Scientist: The target is Thiamine-binding protein domain-containing protein: MEASVAIQVLPQFVESTEEVVRIVDEAIAYIQSEFPDAYVGPFETTIQGEYDHCMKVVAEVNRIVVAAGAPEVATYVKIFFAPEKGVLTTEEKITKYHLDEK

The starting antibody Fv is: VH: QVQLVQSGAEVKKPGSSVKVSCKASGGASKVHGFSWVRQAPGQGLEWMGWIFIVVGKTNYAQKFQGRVIITADESSNTAYMELNSLKSEDTAVYYCAKIDFTGAYSPGGRAVWYFGIWGQGTMVTVSS VL: DIVLTQTPLSLPVSLGDQASISCRSSQSLLHSDGNTFLHWYLQKPGQSPKLLIYKASNRFSGVPDRFSGSGSGTDFTLKISRVEAEDLGVYFCSQTFQFFFATFGAGTKLELK

Co-folded model of the target and the binder:
């Protein structure tokens, strides 16, 4: 796995909180259709895999949000790219933090 | 309210193909997930596959893999289902349905999906 | 593949009866997030299917409160407290637990005696 990518979509100018949640649910469903192991965090969804596939999903998710009814979207992306050594999986990162309580 | 309007009934010969359309209209936003389900006379429902039209991603039931092609035209909010190499057992009503998603936006969540709105159905008759 | 087994296949009733329809899944449909991936549809004679219940127990918009869904893991029930003529038809359970893959039960026909 050469990349770990975190994606937070922020639908803009949506009329209600209920519609924001519906639109975000559709975006997450798309991400999960590409990365079944995608982890939904409190702020962002994390994927890991081939770099180009991760970046394709980042690009396409904005189209999903707009098509679902948000006039505009702001999207925050974090990328960790490690083509030689590889990245920790989301499960490995979560398991460490859950077991090693601060 | 979203409505799904399907193309008209078709009569086909064995070995031919059929392409059924499903147009979404009347909603505040575009429909982006379409599924196809068929029902042979007197039989139950058979899920065939779905498309996420914005990105063209598809998934097919194994039974139809290699014979079904699901496509879409995003600009017209229309999905299509093409079934090839028709046989008499393909005689059925073909439904399109809008996919709804819920429950994904929570920590560790997984999208739950279901078919909220259905088209009127398209009868396809395959006879020699 | 997840197999859904519906019982009974035919349920003769009189109007005003209570009706109960079972759906059993070959695998648990409960995800660790607490969501259950089991849904109920009604197909009235000559009509398209319509959603009744999603996530085992949630009534879809416009569905009368005489319909209720319940169940855990693998065993699910749809109940109608007082059958009306408009409730006649075929009831299908459906699962979407398999990622982006759906199946239906064989259906239960609710019909007049």
């Amino acid at each position: 796995m050469e990349a770990s990518v975190a994606i937070q979509v922020l639908p803009q100018f949506v009329e209600s909180t209920e519609e924001v949640v519906r639109i975000v649910d559709e975006a997450i469903a798309y991400i999960q259709s590409e990365f079944p192991d995608a982890y939904v965090g409190p702020f962002e969804t994390t994927i890991q895999g081939e770099y180009d596939h991760c970046m394709k999903v980042v690009a396409e998710v904005n189209r999903i949000v707009v098509a679902a009814g948000a006039p505009e979207v702001a999207t925050y992306v974090k990328i960790f790219f490690a083509p030689e050594k590889g990245v920790l999986t989301t499960e490995e990162k979560i398991t460490k933090y859950h077991l090693d309580e601060k | 309210q979203v409505q799904l309007v399907q193309s008209g009934a078709e009569v086909k010969k064995p070995g031919s193909s059929v392409k059924v359309s499903c147009k979404a209209s009347g909603g505040a936003s575009k429909v982006h997930g379409f599924s196809w389900v068929r029902q042979a006379p007197g039989q139950g429902l058979e899920w065939m596959g779905w498309i996420f039209i914005v990105v063209g991603k598809t998934n097919y039931a194994q039974k139809f893999q290699g014979r079904v092609i699901i496509t879409a035209d995003e600009s017209s909010n229309t999905a299509y289902m093409e079934l090839n190499s028709l046989k008499s057992e393909d005689t059925a009503v073909y439904y399109c349905a809008k996919i709804d998603f819920t429950g994904a936006y929570s920590p560790g969540g997984r999208a739950v999906w279901y078919f909220g709105i259905w088209g009127q159905g398209t009868m396809v008759t395959v006879s020699s | 593949d997840i197999v859904l087994t519906q019982t009974p296949l035919s349920l003769p009733v009189s109007l005003g009866d209570q009706a109960s329809i079972s759906c059993r899944s070959s695998q648990s449909l409960l995800h660790s997030d607490g969501n259950t991936f089991l849904h109920w549809y009604l197909q009235k004679p000559g009509q398209s299917p319509k959603l009744l219940i999603y996530k085992a127990s949630n009534r879809f918009s416009g569905v009368p409160d005489r319909f209720s869904g319940s169940g855990s893991g693998t065993d699910f029930t749809l109940k109608i407290s007082r059958v009306e003529a408009e409730d006649l038809g075929v009831y299908f359970c459906s699962q979407t637990f398999q990622f982006f893959f759906a199946t239906f039960g064989a259906g239960t026909k609710l019909e007049l005696k």

Colleague: All the structures and binding outcomes here are computed predictions, and none is a measurement.

Scientist: Numbering each chain sequentially, what do VH F52M, A104I and Y105W do together?

Colleague: Predicted binding is much weaker than for the starting design. VH A104 lies against target D25 and I28 and hydrogen-bonds to D25 through its backbone, whereas isoleucine makes no lasting contact. VH W105 still reaches target V21, V24 and D25 but loses I28, and VH F101 loses target E26. VH M52 stays on target Y30. The larger residues may fit poorly against this helix, but no single mutation can be blamed.

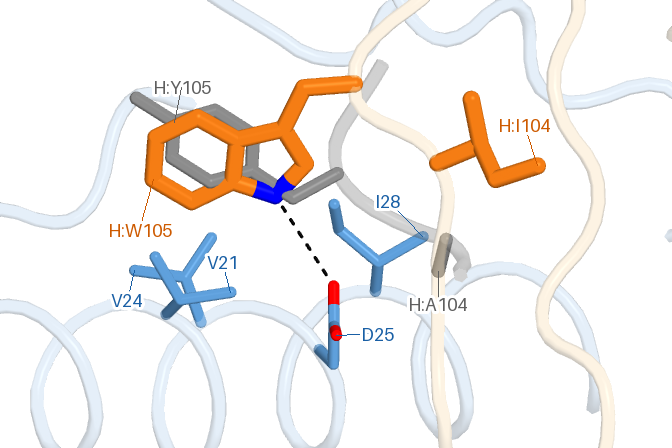
VH Y105W and A104I beside target V21, V24, D25 and I28, with old side chains gray, new ones orange and target residues blue. Dashes in these pictures mark polar contacts in a single prediction; the discussion ignores those that don't recur across predictions.

Scientist: What about VL F99I?

Colleague: It is a poorer predicted binder than the starting design. The phenylalanine spans target Q32, S33 and P36, while isoleucine reaches only P36. VH K57 also loses its hydrogen bond to the target S33 backbone. A broad ring probably covers this helix end better than a shorter, branched chain.

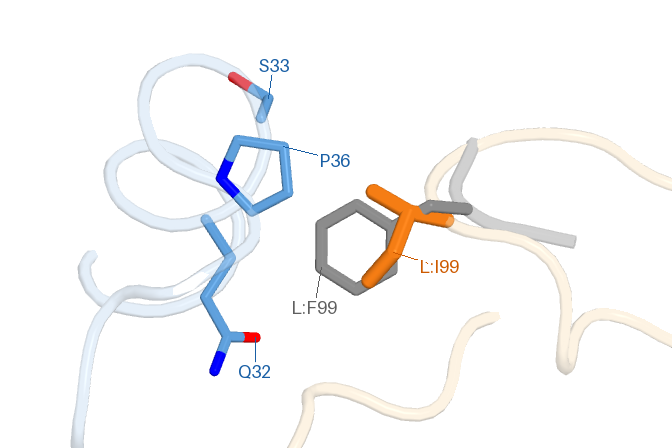
VL F99I with target Q32, S33 and P36.

Scientist: And VH G108I, in CDR-H3?

Colleague: Predicted affinity decreases sharply. The backbone hydrogen bond with target V40 survives, and isoleucine adds packing against target Y39, so the contacts don't explain the loss. Glycine may allow a loop shape that a branched residue strains.

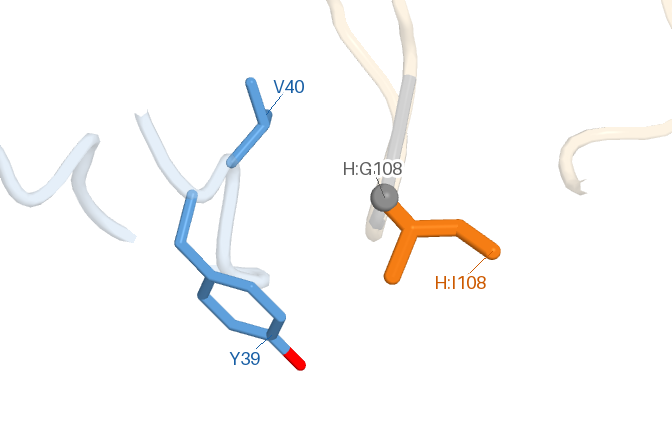
VH G108I near target Y39 and V40.

Scientist: How does the design with VH S106T, G108D and A111G fare?

Colleague: It is a far poorer predicted binder. Originally, VH S106 grazes target V40, VH G108 pairs backbones with that valine, and VH A111 rests on target A29 while its backbone bonds to target Q32. The mutant cannot be placed reliably on the target, so its contacts and each mutation's share are unknown.

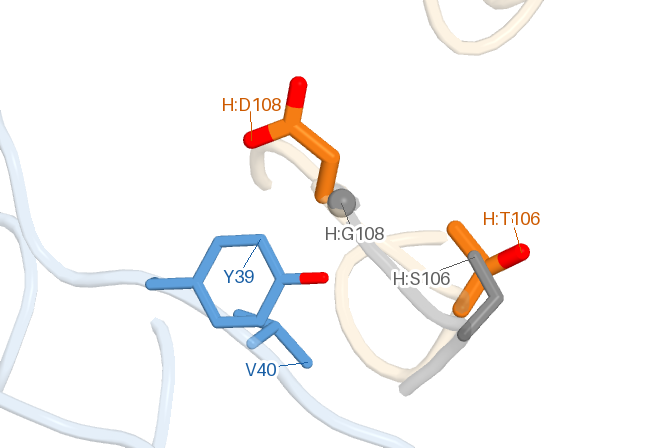
VH G108D and S106T with target Y39 and V40.

Scientist: What happens with VH T102L?

Colleague: It is predicted to be very harmful. Both threonine and leucine only brush target D25, so the contacts offer no explanation. Perhaps the small polar side chain helps shape the neighboring stretch, VH G103 to Y105, whose backbone bonds to that aspartate.

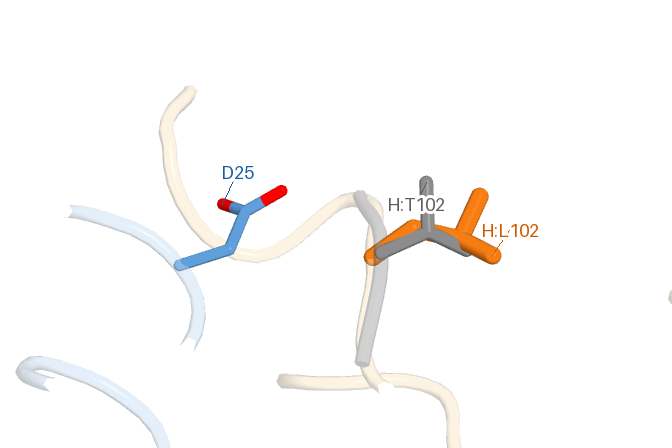
VH T102L next to target D25.

Scientist: And VH Y105F?

Colleague: Predicted binding is about the same, and the starting design remains the running best. Phenylalanine loses target V21 but keeps the packing on target V24 and I28 and the backbone hydrogen bond to target D25. That suggests the ring suits this nonpolar patch with or without its hydroxyl.

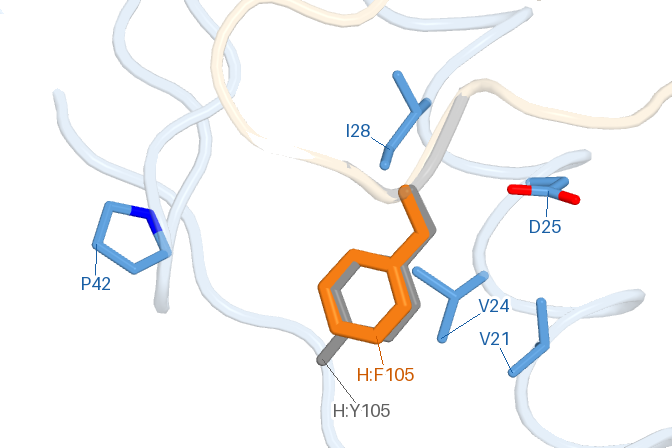
VH Y105F among target V21, V24, D25, I28 and P42.

Scientist: What does VH V54K do in CDR-H2?

Colleague: Predicted affinity decreases. Valine nestles against target R63, I64 and A67, and lysine retains only I64. The hydrogen bond from VH S29 to the target A68 backbone also disappears. A long, positively charged chain is probably a poor match for a mostly nonpolar spot beside an arginine.

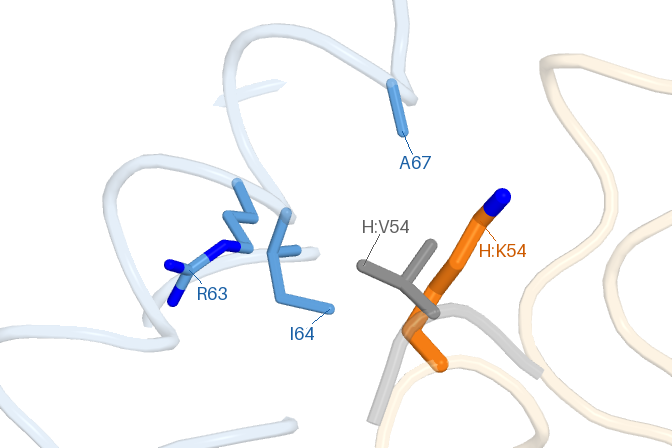
VH V54K with target R63, I64 and A67.

Scientist: How about VH S106L?

Colleague: It is predicted to be harmless, but brings no gain and isn't kept. Leucine, like serine, only skims target V40, so its extra nonpolar surface apparently finds little to cover.

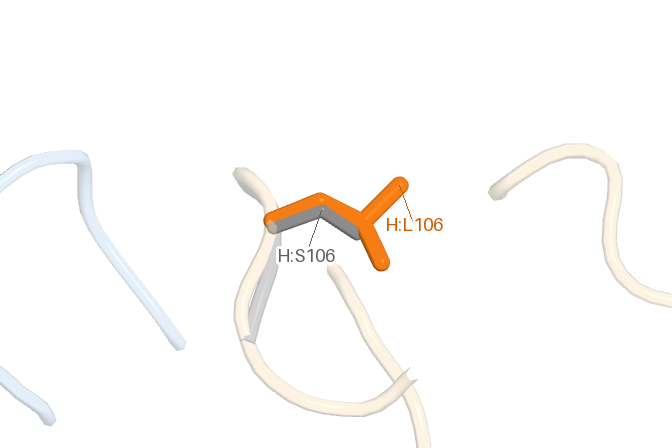
VH S106L, with no target residue close enough to draw.

Scientist: And VH S106Q?

Colleague: Predicted binding is stronger, and this design becomes the running best, so VH Q106 is carried forward. Glutamine has the same marginal contact with target V40 as serine, which leaves the gain unexplained. Since leucine makes no difference, size alone seems insufficient; a longer polar chain may suit the loop or the surrounding water.

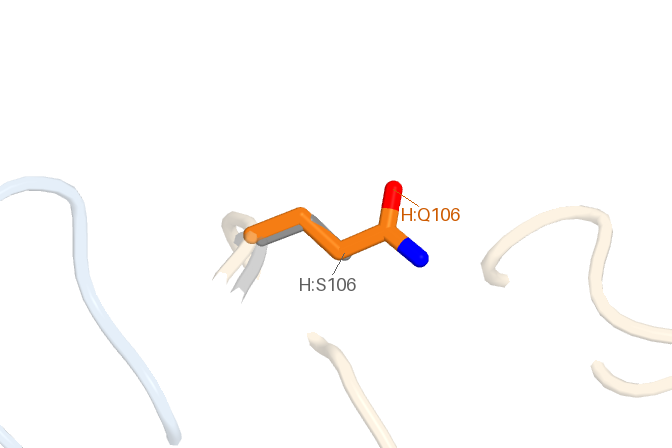
VH S106Q, with no target residue within drawing range.

Scientist: On that background, what does VH H32V do in CDR-H1?

Colleague: Predicted affinity is essentially unchanged, so histidine stays. It touches only target I64, while valine reaches I64, A67 and A68. VH W50 also gains contact with target S33, and VH F52 with target A29. Valine looks chemically suited to this nonpolar patch, yet more contacts need not mean stronger predicted binding.

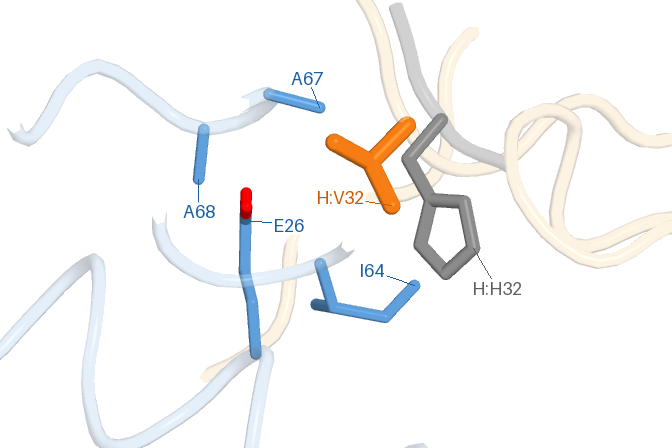
VH H32V beside target E26, I64, A67 and A68.

Scientist: What about VH I53R?

Colleague: Predicted binding is level with the running best, and the mutation isn't retained. Neither residue holds a steady contact with the target, which may be why this CDR-H2 position tolerates a charge.

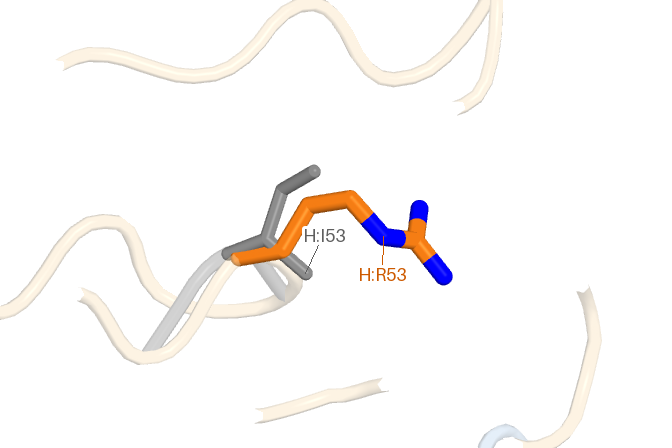
VH I53R, with no target residue near enough to show.

Scientist: What comes of combining VH H32K, VH Y105V and VL F99H?

Colleague: Predicted binding is much weaker. VH K32 loses histidine's contact with target I64. VH V105 keeps target V21, V24 and the backbone bond to D25, but packs against D25 in place of I28. VL H99 still covers target Q32 and P36 and adds a hydrogen bond to the Q32 backbone. Elsewhere, VH F52 gains target A29, and VH S29 loses its bond to target A68. Lost packing on the two target isoleucines may matter, but the mutations' effects cannot be separated.

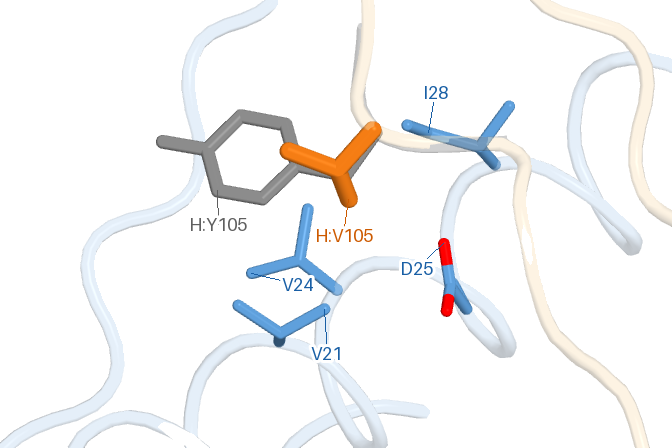
VH Y105V with target V21, V24, D25 and I28.

Scientist: And VH Y114E?

Colleague: It is predicted to be harmful. Neither tyrosine nor glutamate engages the target consistently, so the cause is probably indirect. The aromatic ring might support the base of CDR-H3 in a way that a charged side chain cannot.

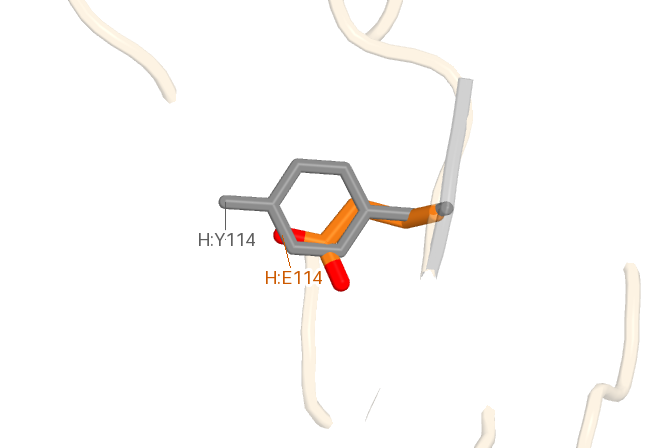
VH Y114E, with no target residue close enough to appear.

Scientist: How does VH S29A fare?

Colleague: Predicted affinity holds about steady, and the running best keeps serine. Alanine still rests on target A68 but has no hydroxyl to bond to its backbone, while VH K30 gains a backbone hydrogen bond with target A67. The serine's bond seems dispensable, or is compensated.

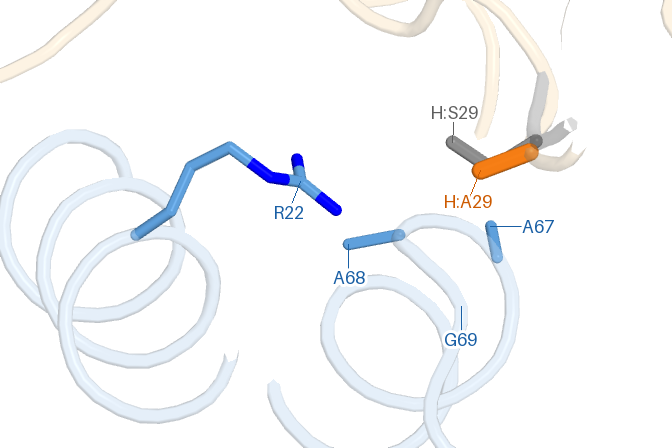
VH S29A near target R22, A67, A68 and G69.

Scientist: What about VH H32V, G33A and I53R together?

Colleague: Predicted affinity increases, making this the running best. Where histidine meets only target I64, VH V32 meets target E26, I64, A67 and A68. VH R53 now grazes target A67, and VH A33, like the glycine, has no stable target contact. VH W50 gains target S33 and VH F52 gains target A29 and I64, while VH S29 loses its bond to target A68. VH H32V and I53R are each neutral alone, so alanine may settle the loop or the mutations may cooperate. Without a design adding only VH G33A, the credit belongs to the combination.

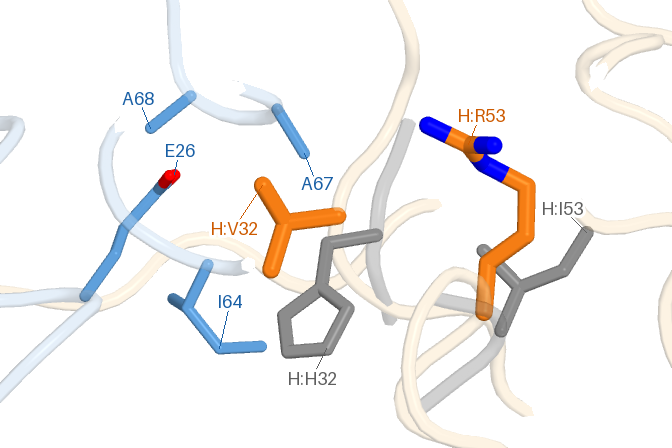
VH H32V and I53R with target E26, I64, A67 and A68.

Scientist: Which design is best overall?

Colleague: The one carrying VH H32V, G33A, I53R and S106Q. It is a far better predicted binder than the start, with a confidently modelled interface. Its sequence is: VH: QVQLVQSGAEVKKPGSSVKVSCKASGGASKVVAFSWVRQAPGQGLEWMGWIFRVVGKTNYAQKFQGRVIITADESSNTAYMELNSLKSEDTAVYYCAKIDFTGAYQPGGRAVWYFGIWGQGTMVTVSS VL: DIVLTQTPLSLPVSLGDQASISCRSSQSLLHSDGNTFLHWYLQKPGQSPKLLIYKASNRFSGVPDRFSGSGSGTDFTLKISRVEAEDLGVYFCSQTFQFFFATFGAGTKLELK

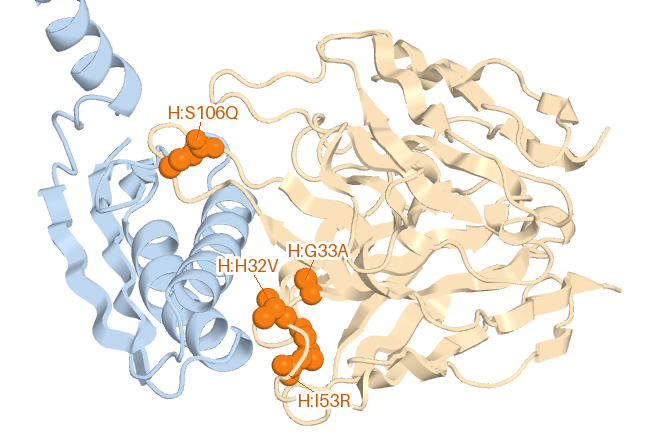
The whole final complex, with the target pale blue, the binder pale orange and side chains that differ from the start as orange spheres.

Scientist: So what does this target want from a binder?

Colleague: The predictions favor a CDR-H3 that presents its backbone to target D25, Q32 and V40, with small residues at VH 103, 104, 108, 109 and 111. They favor aromatic packing around it: tyrosine or phenylalanine at VH 105 on target V24 and I28, VH F101 on target E26 and A29, and VL F99 and F100 across target A29, Q32, S33 and P36. Around target I64, they favor compact nonpolar side chains, with valines at VH 32, 54 and 55 alongside VH F52. VH K57 adds a salt bridge to target E34.

Positions with little direct contact count too: the predictions favor glutamine at VH 106, and VH A33 and R53 in combination with V32. They argue against lysine at VH 54, leucine at VH 102, isoleucine at VH 108 or VL 99, and glutamate at VH 114.